Side-chain changes in a minibinder against an N-acetyltransferase domain-containing protein

The target is an N-acetyltransferase domain-containing protein from Alphaproteobacteria.

Target sequence: MYRIREVDGHDDEIADTLTDLHRLTFFDGASIPEFDWGHWWLAFQETIPVAFAGVVPSKRAFNAGYFCRVGVLKKHCGNALQLRLMRALETRARDNGWTCIISDTTDNLASANNFIRAGYRLYRPQYPWAWPNTLYWRKSIRRKRIK

Starting binder sequence: SYEDLSPEEKEAVRYASIIRILQTIINTSDDPEDKALAAELAQQRAAQLRAHLKKNGLKAKVKLEFSGGGKTAKFTFELQ

Computed backbone of the complex, before any changes:
Amino acid sequence: MYRIREVDGHDDEIADTLTDLHRLTFFDGASIPEFDWGHWWLAFQETIPVAFAGVVPSKRAFNAGYFCRVGVLKKHCGNALQLRLMRALETRARDNGWTCIISDTTDNLASANNFIRAGYRLYRPQYPWAWPNTLYWRKSIRRKRIK
Amino acid sequence: SYEDLSPEEKEAVRYASIIRILQTIINTSDDPEDKALAAELAQQRAAQLRAHLKKNGLKAKVKLEFSGGGKTAKFTFELQ
Repeated sequence: MYRIREVDGHDDEIADTLTDLHRLTFFDGASIPEFDWGHWWLAFQETIPVAFAGVVPSKRAFNAGYFCRVGVLKKHCGNALQLRLMRALETRARDNGWTCIISDTTDNLASANNFIRAGYRLYRPQYPWAWPNTLYWRKSIRRKRIK
Repeated sequence: SYEDLSPEEKEAVRYASIIRILQTIINTSDDPEDKALAAELAQQRAAQLRAHLKKNGLKAKVKLEFSGGGKTAKFTFELQ
């Protein structure tokens, strides 16, 4: 019933949709991202956008993606949408030639469990960038030889 | 419930939640380095939790045990 699409964040209607979903799913003061940089996805129930995710080139790891946002509307949680978005994001990371994806969770237990389920591993960055007691995640991406 | 807790009690529950995530990694990962890092972080967070409880006069049961040569962990946390 749900469909996931990579979307163009340069499109004003897409950026507005991503902004709306961000505001409905992030309550911790996280800033609205620049959607015209990196790669972004929407998940739809029929025509209604209900979840989103984004990855940008990492500034903190060589040749890597930074999985910077994922949000699922509350009534659509429990349908494995975050995991499906993470799989789509990994395919793009591989096509980009990135060697890994990094991310972080501070207080979101459900998201941390999804990182575990998606095969991410803990790591300790040389220069931690988030709040104290943040968990940092990394997943190695197997590179295709032609890239 | 969580919403009825004081700010100091909420902070203790946050430490415990992080330790429970680390316990999951210790108990389920097939990578010895992943387990070792998770165990190190769990010990650090447990020390922080105990210090927080003492500083704020909070009573709680806090227990972090390792078994199987460090391959498994058991974390118990109960606010009094």

All structures and binding effects described here are computed predictions, and none has been measured.

Binder L41, in helix 2, only grazes target L122 and R124. As a quick check against the starting design, is L41F a gain, a loss or a wash?

Prediction: A wash. The phenylalanine rests more fully against both target residues, but the extra contact brings no evident benefit. The starting design remains the template, meaning the best design so far, on which each variant is built.

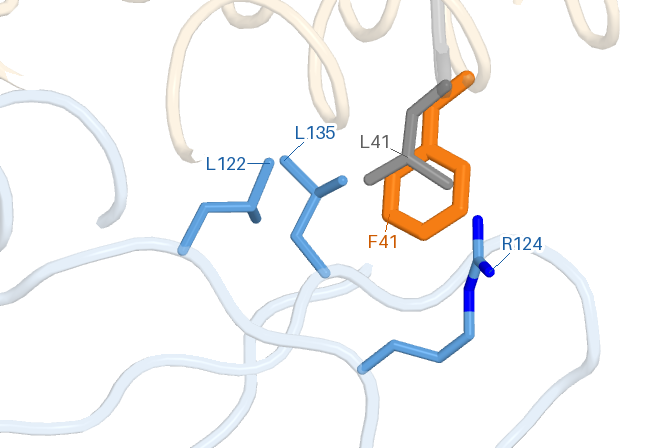
L41F beside target L122, R124 and L135, with the old side chain gray, the new one orange and target residues blue. In every panel, a dashed line is a polar contact in that particular model; the text goes by what most predictions agree on, which may be fewer bonds.

Binder R45, in helix 2, lies against target N133 and hydrogen-bonds to it. Would you keep the R45N variant or drop it?

Prediction: Keep it; modelled binding improves greatly. Asparagine preserves the hydrogen bond, and binder Q48 now bonds to target N133 too. The shorter side chain may leave room for its neighbor to reach in. This variant becomes the template.

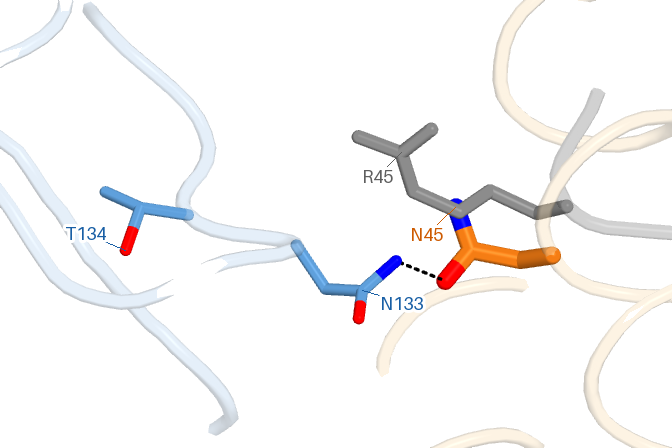
R45N with target N133 and T134.

Binder K61, in strand 1, makes no lasting contact with the target. How should the K61F variant rank against the template?

Prediction: Level with it. Phenylalanine finds no steady partner on the target either, which probably explains why such different chemistry matters so little. K61 stays.

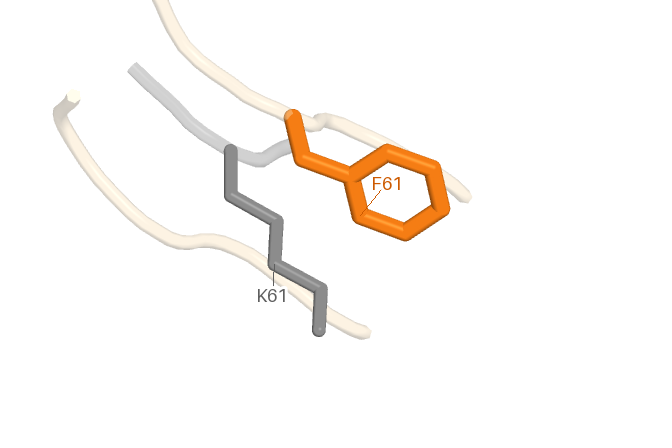
K61F, with no target residue near enough to draw.

Binder I25, in helix 1, sits against target I116, L122 and W137, while binder D31, in a loop, touches target R121 and forms a salt bridge with it. Is binding diminished in the I25V+D31N variant?

Prediction: No; computed binding is enhanced, and both changes enter the template. V25 keeps target I116 and W137 but lets go of L122, and N31 has no steady target contact. These losses do not explain the improvement, and neither change can be credited alone.

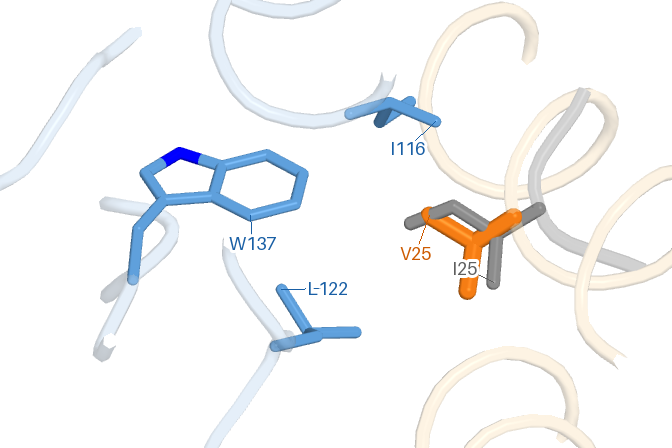
I25V among target I116, L122 and W137.

Binder I18, in helix 1, contacts target D107 and L135, and binder E40, in helix 2, forms a salt bridge with target R124. Is I18F+E40Q a gain, a loss or a wash?

Prediction: A large loss, so the template stands. F18 lies against target N133, T134 and L135, while Q40 only brushes R124. Binder I21 loses target A112 and W137, and binder R14 loses D107, although some contacts form elsewhere. The bulky ring may displace helix 1, the lost salt bridge may be costly, or both.

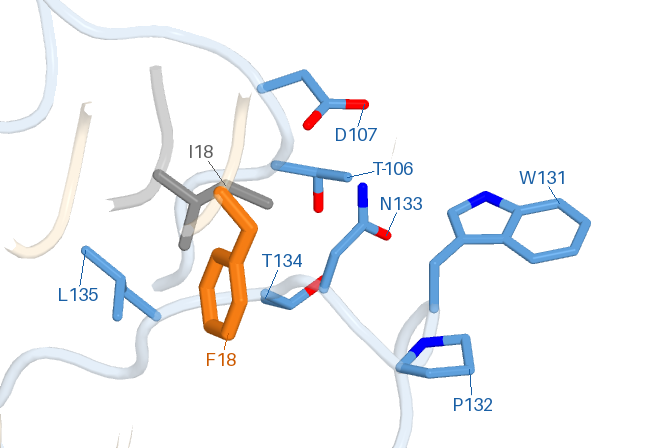
I18F with target T106, D107 and W131 through L135.

Binder R14, in helix 1, leans on target D107 and forms a salt bridge with it. Would you keep the R14D variant or drop it?

Prediction: Drop it; binding is expected to suffer badly. D14 still touches target D107, placing two negative charges together, and binder N45 and Q48 lose their hydrogen bonds to target N133. Repulsion probably unsettles this end of the interface.

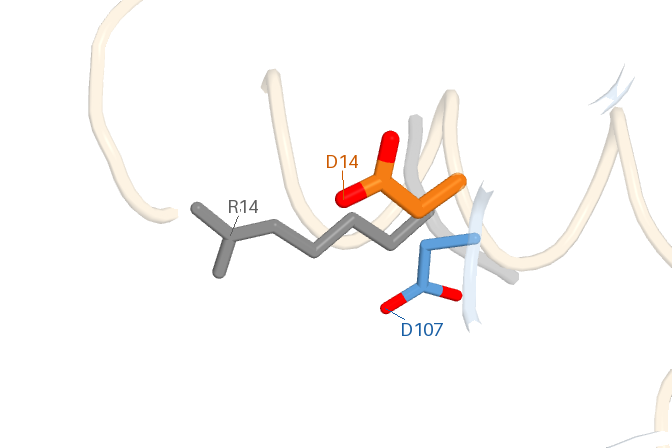
R14D next to target D107.

Binder R14 is therefore still paired with target D107. Where should the R14K variant rank against the template?

Prediction: Level with it, and R14 stays. Lysine touches target D107 without forming the salt bridge. This suggests that the bridge itself is dispensable when the side chain remains long and positive.

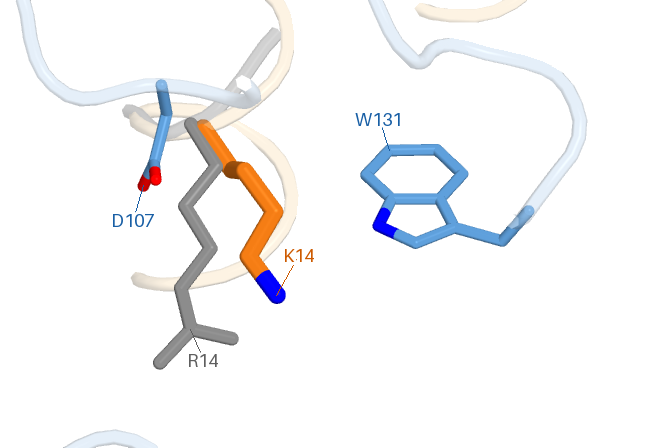
R14K with target D107 and W131.

Binder L22, in helix 1, rests on target L135. Is binding diminished in the L22F variant?

Prediction: Yes, predicted binding is greatly diminished, and L22 stays. The binder can no longer be placed reliably on the target, so there are no new contacts to interpret. A rigid ring may simply not fit where leucine does.

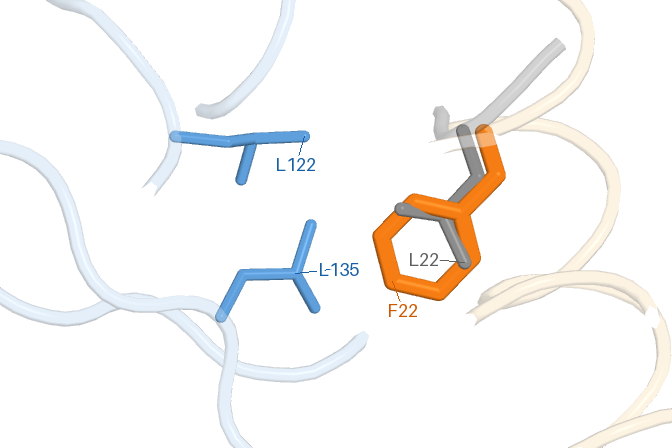
L22F near target L122 and L135.

Binder I21, in helix 1, nestles among target L109, A112, L135 and W137. Is I21V a gain, a loss or a wash?

Prediction: A wash, and the template keeps I21. Valine reaches the same target residues. This hydrophobic patch seems to accept a slightly smaller side chain that is still branched and nonpolar.

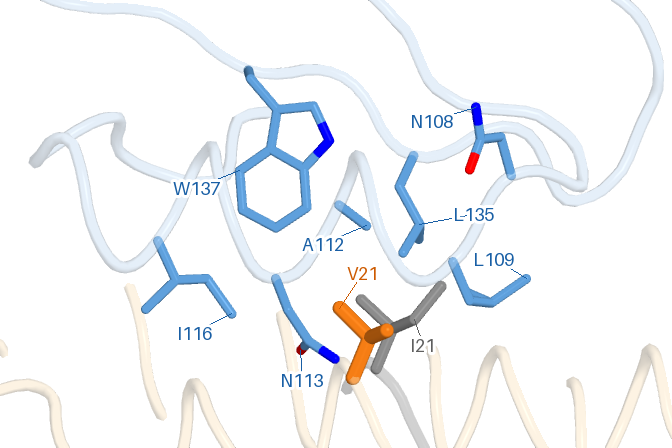
I21V amid target N108, L109, A112, N113, I116, L135 and W137.

Binder I18 contacts target D107 and L135, and binder N45 hydrogen-bonds to target N133. Would you keep the I18W+N45V variant or drop it?

Prediction: Drop it; modelled binding falls steeply. W18 touches target T105, T106, D107 and L135 and hydrogen-bonds to the backbone of N133. V45, whose side chain cannot hydrogen-bond, hardly reaches target N133. Crowding at 18 or the missing polar group at 45 could be responsible, and this variant cannot separate them.

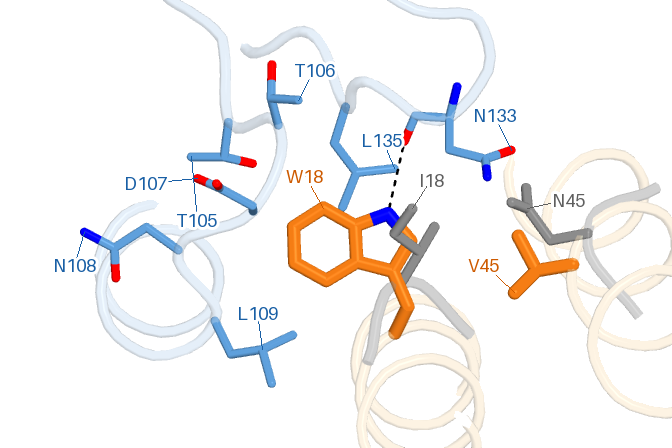
I18W+N45V with target T105 through L109, N133 and L135.

Binder R14 and E40 form salt bridges with target D107 and R124, respectively. How should the R14G+E40R variant rank against the template?

Prediction: Far below it, so neither change is kept. No trustworthy bound arrangement emerges. Glycine removes a side chain and tends to destabilize helices, while arginine at 40 would face the positive target R124. Either effect could contribute.

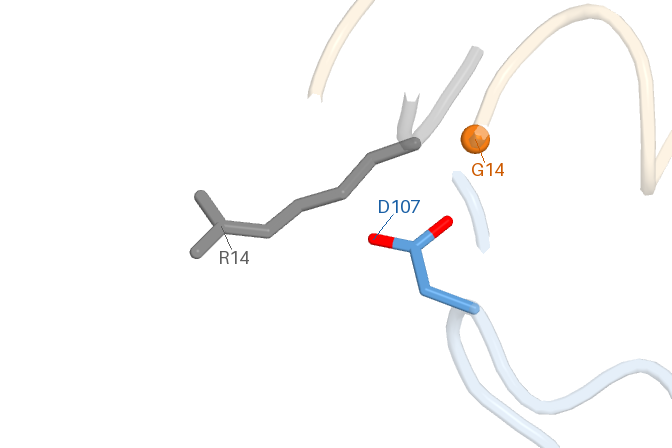
R14G beside target D107.

Binder I21 occupies the patch formed by target L109, A112, L135 and W137. Is binding diminished in the I21R variant?

Prediction: Yes, computed binding is sharply diminished, and I21 stays. Arginine retains only target L135, and binder R14, I18 and T24 lose their contacts with target D107, L135 and I116, respectively. New contacts, including polar ones to target R121, do not compensate. The likely problem is a long, charged side chain on a nonpolar surface.

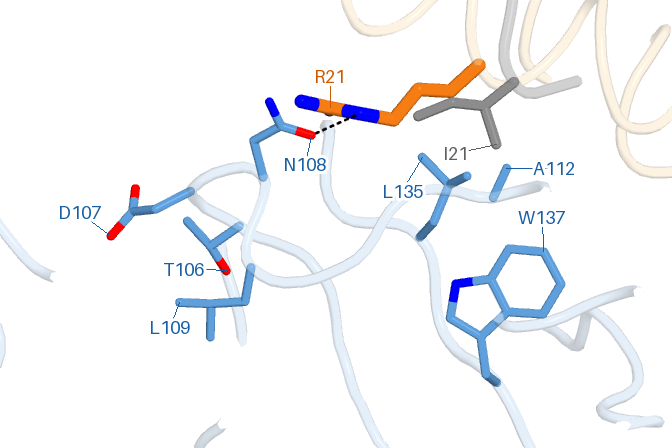
I21R with target T106 through L109, A112, L135 and W137.

With binder I21 still on that hydrophobic patch, is I21E a gain, a loss or a wash?

Prediction: A large loss, leaving the template as it is. The binder shifts on the target, E21 touches only target I116, and the same neighboring contacts disappear. Since both charges fare poorly and valine is tolerated, the position appears to need a nonpolar residue.

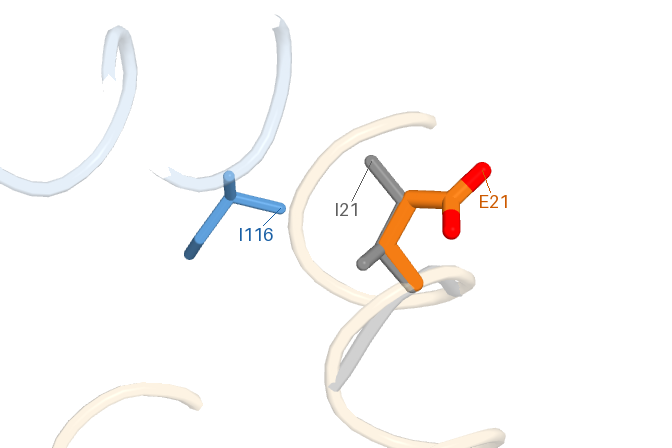
I21E near target I116, with the old binder laid onto the new pose.

Binder V25 sits against target I116 and W137. Would you keep the V25W variant or drop it?

Prediction: Drop it; predicted binding suffers. Tryptophan holds both contacts and adds target R121 and L122, so lost contact is not the explanation. Its bulk may keep helix 1 from seating comfortably.

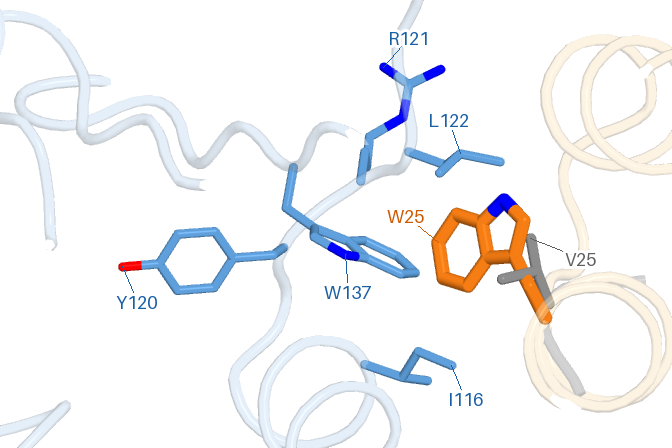
V25W among target I116, Y120, R121, L122 and W137.

Binder Y15, in helix 1, just skims target N133, to which binder N45 hydrogen-bonds. How should the Y15L+N45D variant rank against the template?

Prediction: Level with it, so neither change carries forward. L15 settles against target N133, D45 keeps the hydrogen bond, and binder R14 also bonds to N133. A short polar residue seems sufficient at 45, although the two changes could be offsetting each other.

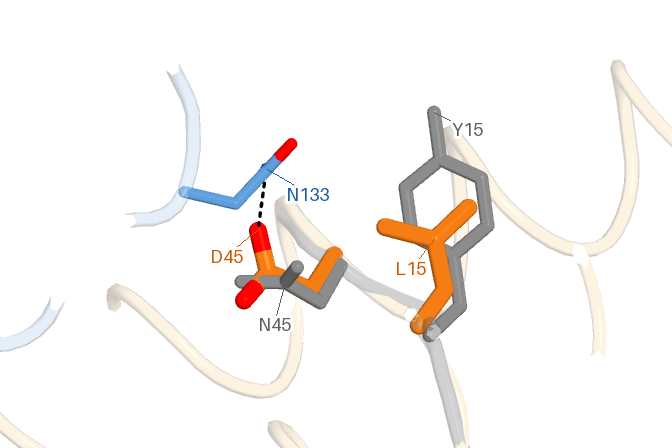
Y15L+N45D around target N133.

Binder A38, in helix 2, makes only glancing contact with target L122. Is binding diminished in the A38Y variant?

Prediction: Yes, binding is expected to be much weaker, and A38 stays. Tyrosine presses on target L122 and hydrogen-bonds to its backbone. Binder V25 also gains contact with that leucine, but binder L37 loses it. The ring probably disturbs the close approach of helix 2.

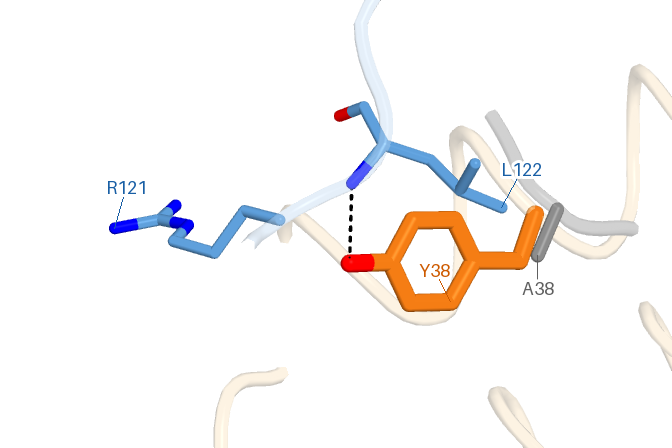
A38Y beside target R121 and L122.

Binder D34, in helix 2, forms a salt bridge with target R121. Is D34E a gain, a loss or a wash?

Prediction: A gain, and this variant becomes the template. E34 keeps the bridge, lies against target R121 and L122, and hydrogen-bonds to the L122 backbone. Binder D30 also gains a salt bridge to target R121, and binder L37 reaches target R124. The extra methylene probably lets the same charge reach the backbone while still pairing with the arginine.

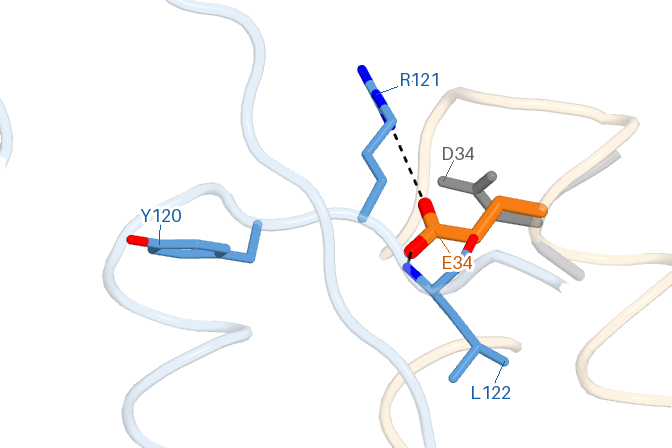
D34E with target Y120, R121 and L122.

In this template, binder A38 still only grazes target L122. Would you keep the A38W variant or drop it?

Prediction: Drop it; modelled binding suffers severely. Tryptophan spreads over target L122, Y123 and R124, but binder E34 loses its backbone hydrogen bond and its close fit against target R121, and binder D30 loses its salt bridge. As with tyrosine, a large ring seems to make contacts at its neighbors' expense.

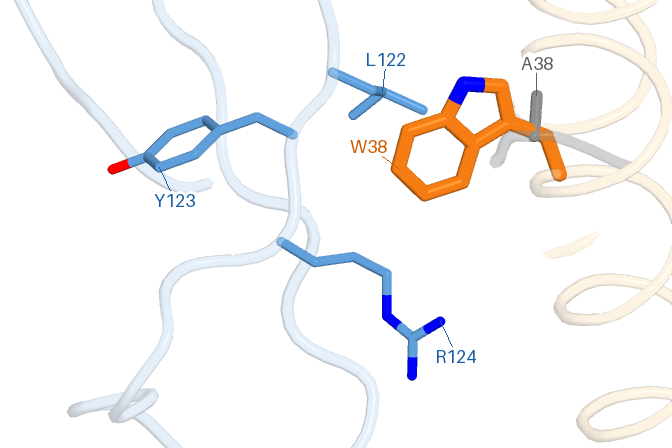
A38W with target L122, Y123 and R124.

The best design overall carries I25V+D31N+D34E+R45N. It is predicted to bind far better than the starting design, and its interface is modelled with confidence.

Final binder sequence: SYEDLSPEEKEAVRYASIIRILQTVINTSDNPEEKALAAELAQQNAAQLRAHLKKNGLKAKVKLEFSGGGKTAKFTFELQ

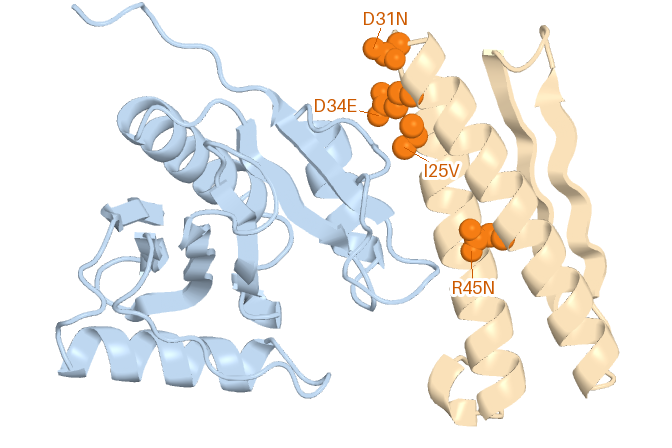
The whole final complex, with the target pale blue, the binder pale orange and the side chains that differ from the start as orange spheres.

For this target, the predictions favor compact, nonpolar side chains along binder helix 1. I18, I21, L22 and V25, helped by T24, cover target A112, I116, L135 and W137, and valine serves about as well as isoleucine at 21. On helix 2, binder L37 covers target L122, Y123 and R124, with a small alanine beside it at 38.

Around that core, the predictions favor polar residues of suitable length and charge. Binder D30 and E34 pair with target R121, with glutamate preferred to aspartate at 34, and binder E40 pairs with target R124. A short polar residue at binder 45 joins Q48 in hydrogen-bonding to target N133. Arginine or lysine suits binder 14, which lies near target D107 and touches target W131 in the final model.

The predictions argue against a charge at binder 21, an acid at 14, and aromatic rings at 22, 25 or 38. Rings at 18 are suspect too, though they appear only alongside other changes. Added contacts from a bulky side chain are not enough to make it the favored choice.